# Reshaping a nanobody against a Shewanella glutaredoxin domain

The target was a glutaredoxin domain-containing protein from an unclassified Shewanella, possibly a single domain of it: MKQGLLLLLIGFCLYKAWQDFGPKPSLPPLYNEPYIAVYGRDSCGHTQRLLQGLKQQGIEPHYLNVDDMNIADSLRARMEKQNIETQRYNLPVVDVNASLTIRPTLASVQDSFLNQ

The starting binder was a 125-residue nanobody: EVQLVESGGGLVQPGGSLRLSCAASGVTFSTNAMGWFRQAPGKGREFVATHIILNGRSRTNYADSVKGRFTISRDNAGNSVYLQMNSLRAEDTAVYYCLFNKRLLRLSSSDSNYWGQGTQVTVSS

The predicted pose of the binder on its target:
Amino acid sequence: MKQGLLLLLIGFCLYKAWQDFGPKPSLPPLYNEPYIAVYGRDSCGHTQRLLQGLKQQGIEPHYLNVDDMNIADSLRARMEKQNIETQRYNLPVVDVNASLTIRPTLASVQDSFLNQ
Amino acid sequence: EVQLVESGGGLVQPGGSLRLSCAASGVTFSTNAMGWFRQAPGKGREFVATHIILNGRSRTNYADSVKGRFTISRDNAGNSVYLQMNSLRAEDTAVYYCLFNKRLLRLSSSDSNYWGQGTQVTVSS
């Protein structure tokens, strides 16, 4: 019985580790086709540089302005589902086919889009 | 001017296969999307699959409803796109539209799309 109890304890520890650090439930996609969605503001330089870099590469992202309260609330809900801090967060937040990242580089957005 | 010529539609029994083809002429862009949308009677146009080229790199994307059954491909010159449709079901019945766009995303809403006239696929016993 000692080996059974040890295996149960090991199993519980692995379960807790996976629950704490494992992958979170997947998000539903925002759109019914492949996409990049950029959450940001007109006044955010990081947001505007990313949008322009994508457009210069021939990539047409969705721009979601978080000054709209409905957009901001929707983003916050999606971030919470992924255990991303929502009290303060940097812009832009980028959604590539239901995968959220905070303030990614243009190159990392392109790689994520091309490698998924 | 980009022109698209579609072929390969038809009537097929459930479980059958069809291969759609679309040839683009007037295409010289190193970055573009080609692919397929479909429209069933009384429904909106639905994304099926895309093959995207970005400066020598490429990626395919599929709607969840067709993953594992449909395969999109491009010829070596990149001017034609193909859709191999296997394990066809009644719900795949639709007009299939080829598209070309020199931009990579927002294909259902882009006014830069070039569309074919459509080819009918009917899956019926």
């Amino acid at each position: 019985m000692k080996q059974g109890l040890l295996l149960l304890l090991i199993g519980f520890c692995l379960y807790k580790a996976w629950q704490d650090f494992g992958p979170k439930p997947s998000l539903p996609p925002l759109y019914n086709e492949p996409y990049i969605a950029v959450y940001g503001r007109d006044s955010c330089g990081h947001t505007q540089r990313l949008l322009q870099g994508l457009k210069q590469q021939g990539i047409e992202p969705h721009y979601l302005n978080v000054d709209d309260m409905n957009i901001a609330d929707s983003l916050r809900a999606r971030m919470e589902k992924q255990n991303i801090e929502t009290q303060r967060y940097n812009l832009p937040v980028v959604d590539v086919n239901a995968s959220l990242t905070i303030r990614p580089t243009l190159a990392s957005v392109q790689d994520s889009f091309l490698n998924q | 001017e980009v022109q698209l010529v579609e072929s390969g539609g038809g009537l097929v029994q459930p479980g059958g296969s069809l291969r759609l083809s679309c040839a683009a002429s007037g295409v010289t862009f190193s970055t573009n999307a080609m692919g397929w949308f479909r429209q069933a009677p009384g429904k909106g146009r639905e994304f099926v699959a895309t093959h995207i080229i970005l400066n020598g790199r490429s990626r395919t994307n599929y709607a969840d409803s067709v993953k594992g059954r449909f395969t999109i491909s491009r010829d070596n010159a990149g001017n034609s796109v193909y859709l191999q449709m296997n394990s066809l079901r009644a719900e795949d019945t639709a007009v299939y539209y080829c598209l070309f766009n020199k931009r990579l995303l927002r294909l259902s809403s882009s006014d830069s799309n070039y569309w074919g006239q459509g080819t009918q696929v009917t899956v019926s016993s």

The site joined three stretches of the target: Asn32 to Ile36, Lys55 to His62, and the mostly helical end from Gln110 to Gln116. Numbering is sequential along each chain and follows no antibody scheme, and every substitution was in the binder. All structures and effects described here came from computation, and none was measured in an experiment.

## CDR3 and the target's Glu33 to Ile36 stretch

After Ser58→Thr, Leu105→Gly and Ser108→His, the binder was predicted to bind tighter. Leu105 had rested against target Pro34, Tyr35, Ile36, Ile59 and Phe113; glycine traded that packing for a backbone hydrogen bond with Ile36. His108 kept a hydrogen bond to target Glu33 and added packing, while Thr58 made no lasting contact. This candidate alone could not divide the credit, and all three substitutions entered the running best.

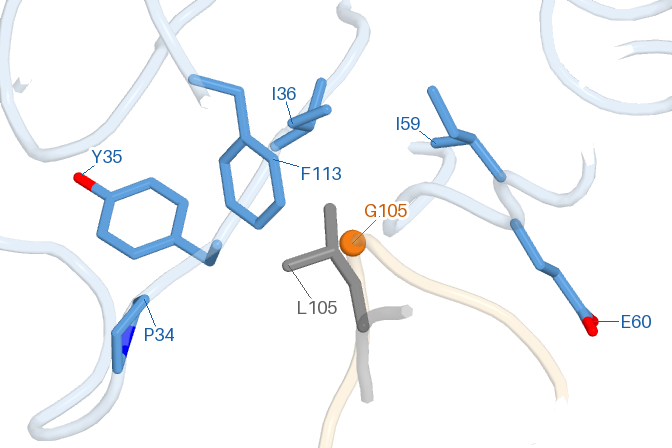
Leu105→Gly near target Ile36 and Phe113, with the old side chain gray, the new residue orange and the target's residues blue. The close-ups each come from a single predicted structure, whose polar contacts are dashed; the description keeps to bonds found in a majority of the models.

The reversal Gly105→Leu was predicted to be strongly affinity-lowering and was discarded. Gly105 had paired with the backbone of target Ile36, whereas this candidate could not be placed reliably. Glycine probably let the backbones approach closely, in an arrangement that no longer had room for the original leucine.

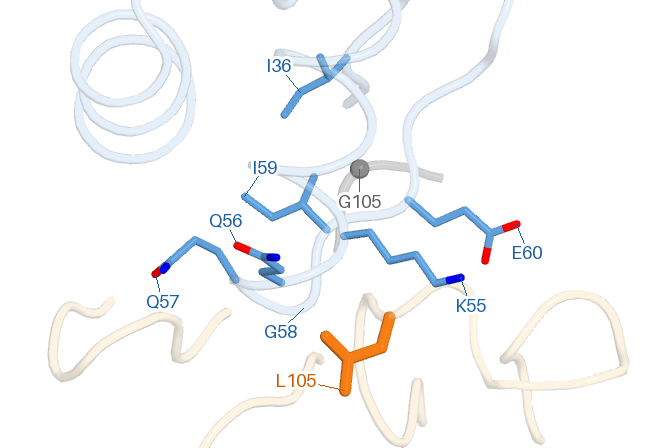
Gly105→Leu laid onto the earlier pose, near target Ile36 and Ile59.

With Asn101→Ser, the modelled binder appeared to hold the target more tightly, and it became the running best. Neither residue touched the target consistently, so the contacts did not explain the gain.

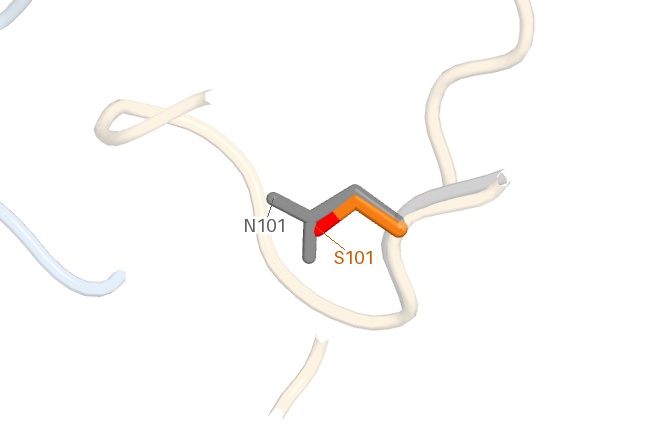
Asn101→Ser, with no target residue close enough to be drawn.

After Leu107→Pro, the binder was expected to bind more loosely, so leucine stayed. Proline kept the contact with target Glu33 and added Tyr31, but binder Arg103 lost target Gly58 and binder Arg106 lost target His62. The rigid ring may have bent the loop away from those partners.

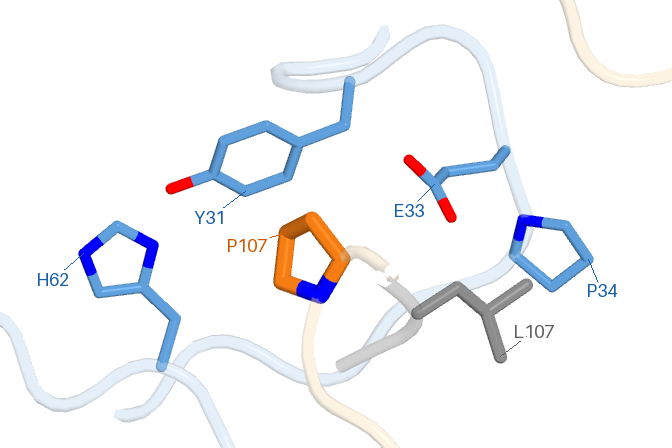
Leu107→Pro beside target Tyr31, Glu33 and His62.

The candidate combining Arg103→Glu, Leu104→Ser and Gly105→Val was computed to be strongly affinity-lowering and was dropped. No dependable complex emerged. In the running best, Arg103 lay against target Gly58 and Glu60, while Leu104 bonded to their backbones and touched target Phe113. Charge repulsion, lost hydrophobic packing and crowding at position 105 could each have contributed.

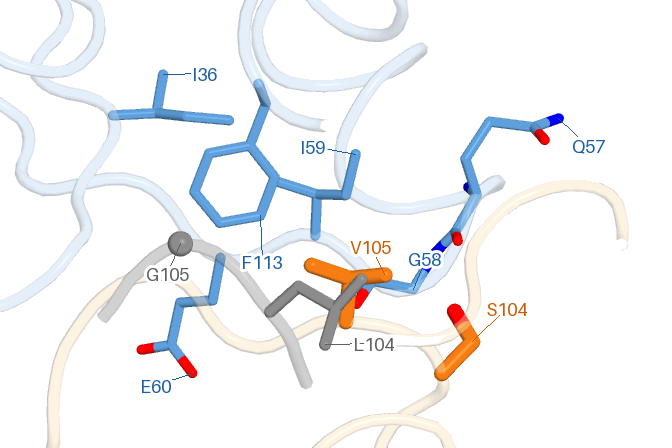
Gly105→Val and Leu104→Ser laid onto the earlier pose, near target Ile36, Glu60 and Phe113.

With Asn55→Asp, Leu104→Val and Gly105→Tyr, predicted binding was far weaker, and the running best stood. Asn55 had hydrogen-bonded to target Gln57, but the candidate's placement was too uncertain to read new contacts. A bulky residue at 105 was again a suspect, though it was not tested alone here.

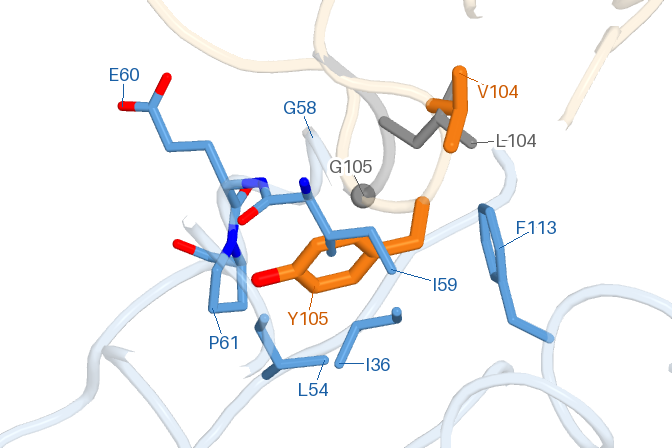
Gly105→Tyr and Leu104→Val laid onto the earlier pose, near target Ile36, Ile59 and Phe113.

## Around target Glu60 and Phe113

After Ser112→Tyr, the binder was predicted to bind tighter, and tyrosine joined the running best. Serine had only grazed target Glu60, whereas the larger ring lay against it, suggesting that reach mattered here. Binder Thr50 also gained a contact with target Pro34.

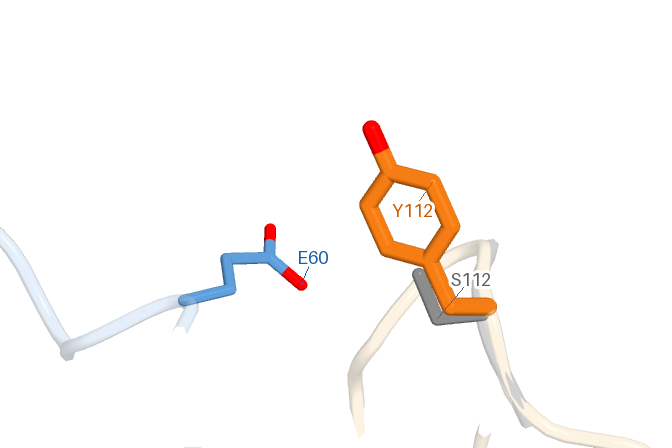
Ser112→Tyr beside target Glu60.

The candidate with Ala33→Val, Ile52→Ser and Leu104→Val was predicted to lower affinity sharply and was not kept. Binder position 33 made no steady contact before or after, and Val104 preserved leucine's backbone bonds and packing. Ile52, however, had covered target Phe113 and Leu114, and serine merely brushed Phe113. Losing that hydrophobic cover was a plausible cause.

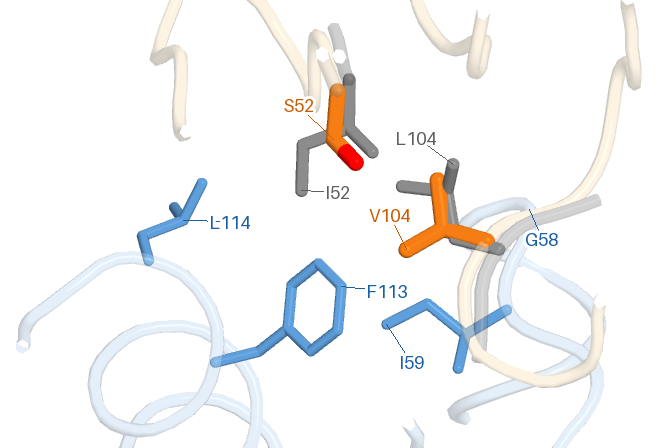
Leu104→Val and Ile52→Ser near target Phe113 and Leu114.

With Arg103→Lys, the modelled binder appeared to bind less tightly, so arginine remained. Lysine still touched target Glu60 but no longer Gly58, and binder Thr50 and Ile52 lost their respective contacts with target Pro34 and Leu114. Positive charge alone seemed insufficient.

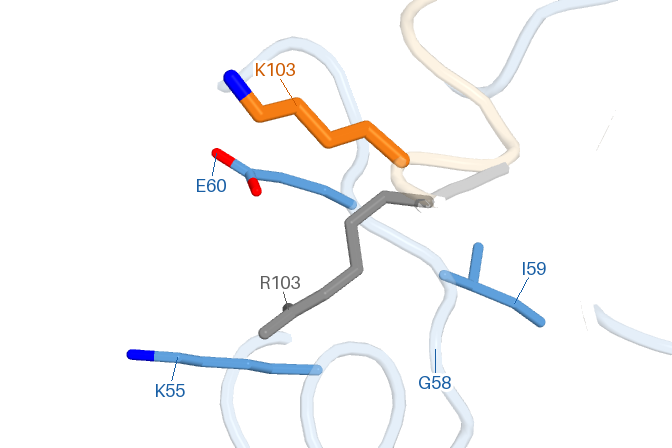
Arg103→Lys beside target Gly58 and Glu60.

After Arg103→Asn, binding was also expected to loosen, and the candidate was set aside. Asparagine touched target Glu60 and hydrogen-bonded to its backbone, yet it gave up the same contacts as lysine, and binder Thr31 lost target Gly58 too. Both results suggested that arginine's long side chain and flat tip were useful for spanning target Gly58 and Glu60.

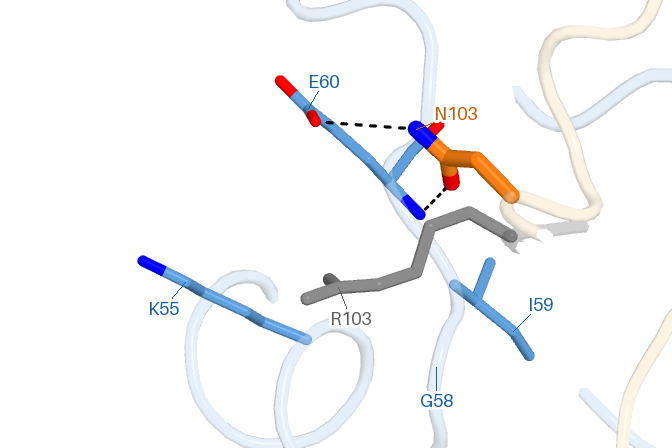
Arg103→Asn beside target Gly58 and Glu60.

The combination of Ile52→Leu, Thr58→Ser and Leu104→Val was computed to be strongly affinity-lowering and was rejected. Leu52 kept target Phe113 but lost Leu114, which binder Ser58 only skimmed. Val104 retained its backbone bonds and added target Ile59. Binder Arg103 gained a salt bridge to target Glu60 while losing Gly58. Isoleucine's particular shape may have mattered at 52, although no candidate isolated it.

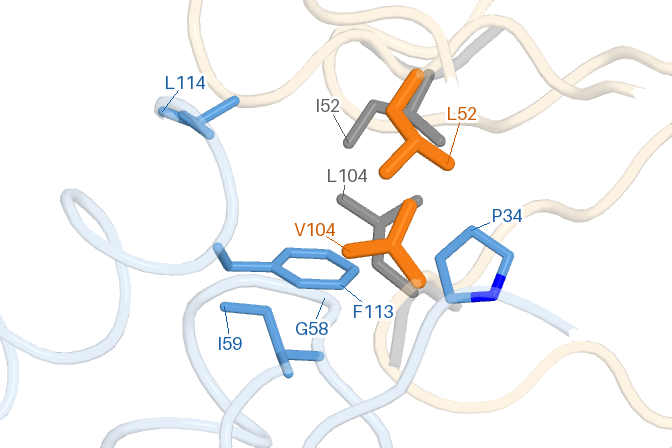
Leu104→Val and Ile52→Leu near target Ile59, Phe113 and Leu114.

With Thr31→Ile, Arg103→Thr and Leu107→Val, the binder was modelled as binding far less tightly, and none was adopted. Thr31 and Arg103 had both touched target Gly58, and Leu107 had touched target Glu33. No trustworthy complex was available for comparison, but the earlier results at 103 made the loss of arginine a likely contributor.

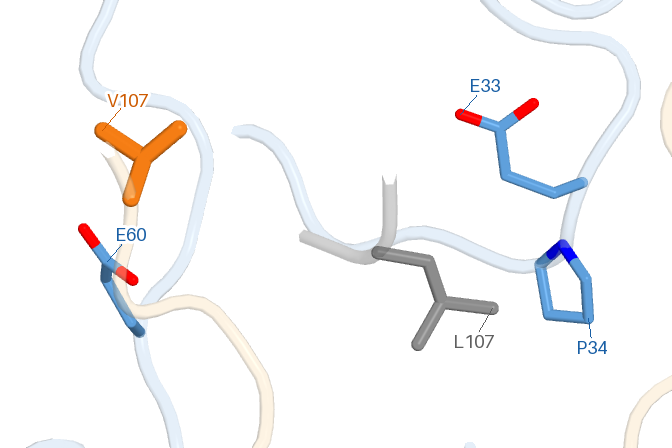
Leu107→Val laid onto the earlier pose, near target Glu33 and Pro34.

After Arg57→Leu, Arg106→Glu and Ser109→Asp, predicted binding was much looser, leaving the running best unchanged. Arg57 had formed a salt bridge with target Asp111, Arg106 had lain along target Pro61 and His62, and Ser109 had just reached that histidine. The candidate found no convincing placement. Removing two positive charges and adding two negative ones probably suited this acidic site poorly.

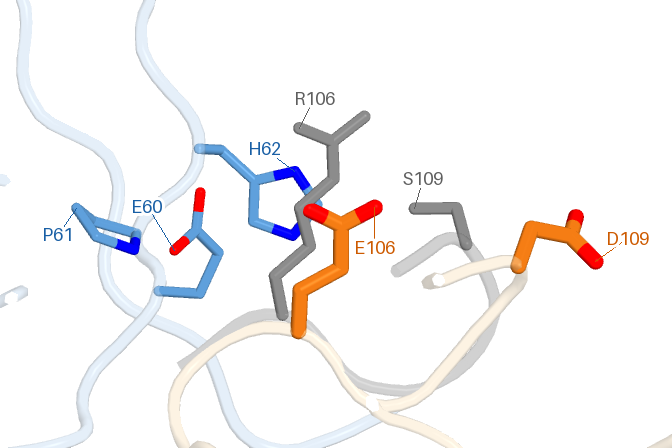
Arg106→Glu and Ser109→Asp near target Glu60, Pro61 and His62.

The candidate carrying Arg103→Lys, Gly105→Leu and His108→Ser was predicted to be strongly affinity-lowering and was discarded. The old residues had engaged target Gly58, Glu60, Ile36 and Glu33; the new ones could not be located with confidence. The first two substitutions had each been unfavorable alone, and restoring Ser108 did not rescue them.

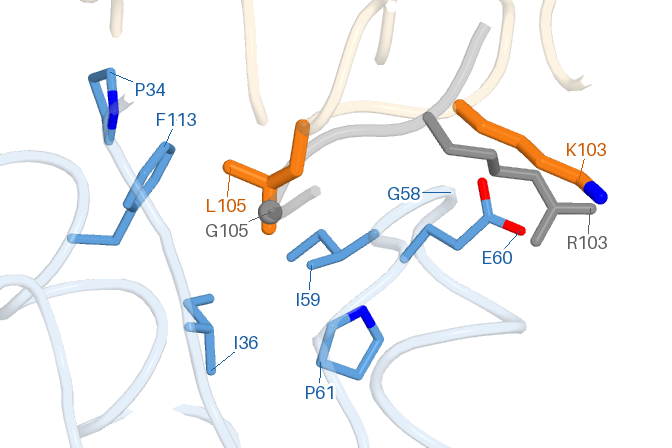
Gly105→Leu and Arg103→Lys near target Ile36, Gly58 and Glu60.

## CDR2 at the target's last helix, and the flank of CDR3

With Leu54→Thr, the modelled binder appeared to bind far less tightly, so leucine was retained. Binder Leu54 had bridged target Ile59, Gln110 and Leu114, while the shorter, more polar threonine reached only Leu114. Binder Ile52 also lost its contact with that residue.

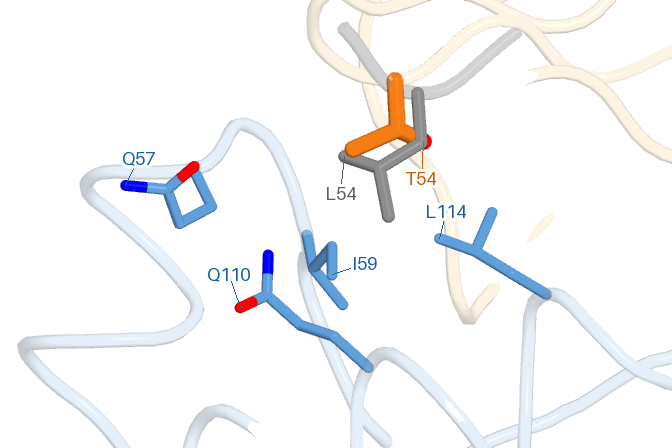
Leu54→Thr among target Ile59, Gln110 and Leu114.

After Arg106→Val, Leu107→Asn and Tyr112→Ile, the binder was expected to bind much more loosely, and the candidate was dropped. The replaced residues had packed against target Pro61, His62, Glu33 and Glu60. Without a reliable structure, the loss could not be traced to any one substitution.

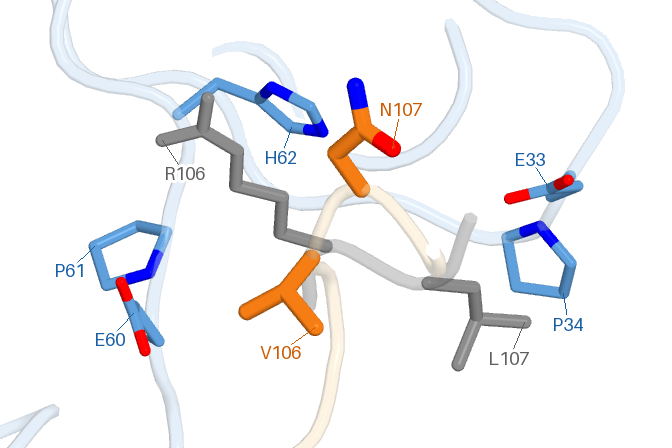
Arg106→Val and Leu107→Asn near target Glu33, Pro61 and His62.

Leu54→Val was computed to be strongly affinity-lowering, and leucine again stayed. Like threonine, valine kept target Leu114 but missed Ile59 and Gln110, and binder Asn55 also lost its hydrogen bond to target Gln57. Because valine is nonpolar, the two results pointed to inadequate reach more than to polarity.

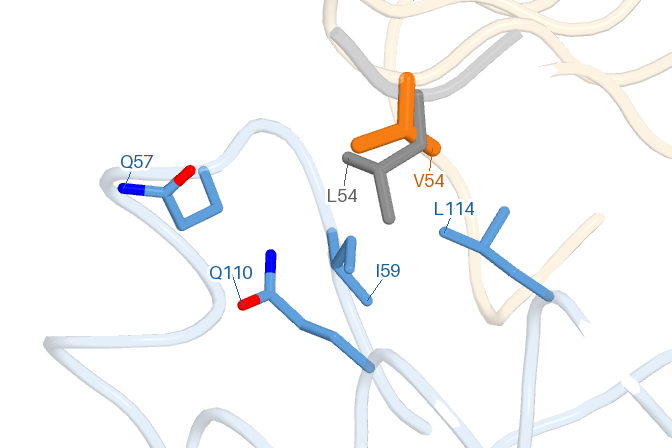
Leu54→Val among target Gln57, Ile59, Gln110 and Leu114.

With Leu104→Val, Leu107→Tyr and His108→Ser, the binder was predicted to bind about as tightly as before, and the running best was not replaced. Val104 kept its backbone bonds and target Phe113 while adding Ile59. Tyr107 still rested on target Glu33, which Ser108 touched only lightly. Unless the effects offset one another, valine was tolerated at 104, which shifted suspicion in earlier Val104 candidates toward the accompanying substitutions.

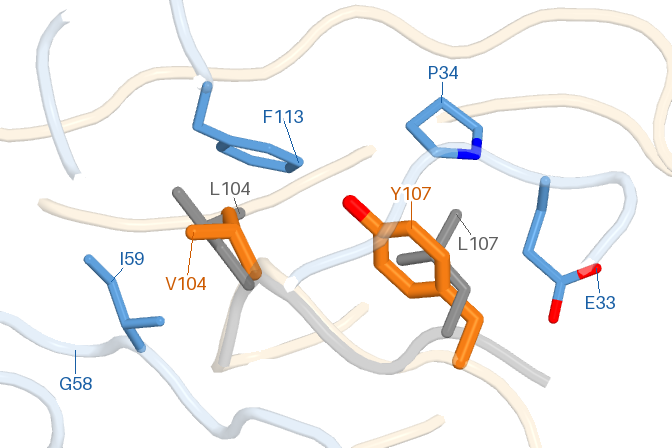
Leu104→Val and Leu107→Tyr near target Glu33, Ile59 and Phe113.

## The whole interface

The overall best design carried Ser58→Thr, Asn101→Ser, Leu105→Gly, Ser108→His and Ser112→Tyr. It was predicted to bind far better than the starting nanobody, with moderate confidence in its modelled interface.

Its sequence was: EVQLVESGGGLVQPGGSLRLSCAASGVTFSTNAMGWFRQAPGKGREFVATHIILNGRTRTNYADSVKGRFTISRDNAGNSVYLQMNSLRAEDTAVYYCLFSKRLGRLHSSDYNYWGQGTQVTVSS

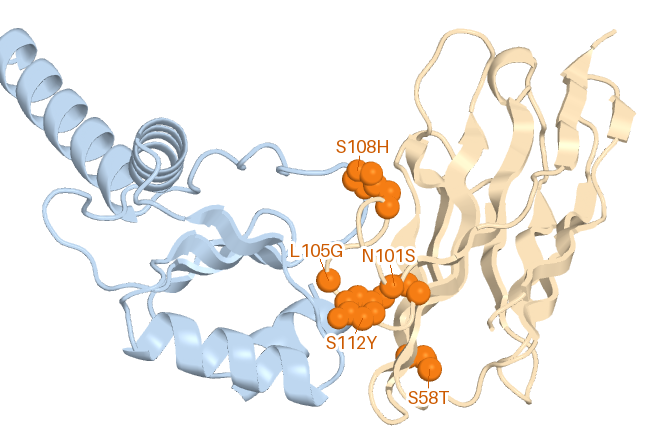
The final complex, with the target pale blue, the binder pale orange and the side chains that differ from the start shown as orange spheres.

The predictions favored a CDR3 that met the target backbone to backbone, with binder positions 104 to 106 bonding to target Gly58, Glu60 and Ile36. They preferred glycine at 105, arginine at 103 across target Gly58 and Glu60, and tyrosine at 112 against that same glutamate. Serine was preferred to asparagine at 101 for no visible reason. Position 104 seemed to accept leucine or valine, and positions 107 and 108 allowed some variety beside target Glu33.

In CDR2, the predictions favored hydrophobic side chains of sufficient length and suitable shape: leucine at 54 to reach target Ile59, Gln110 and Leu114, and probably isoleucine at 52 to cover target Phe113 and Leu114. They argued against any side chain at 105, shorter residues at 54 and proline at 107. Less directly, since the evidence came from combined substitutions, they also argued against trading interface arginines for acidic residues at a site already bearing target Glu33, Glu60 and Asp111.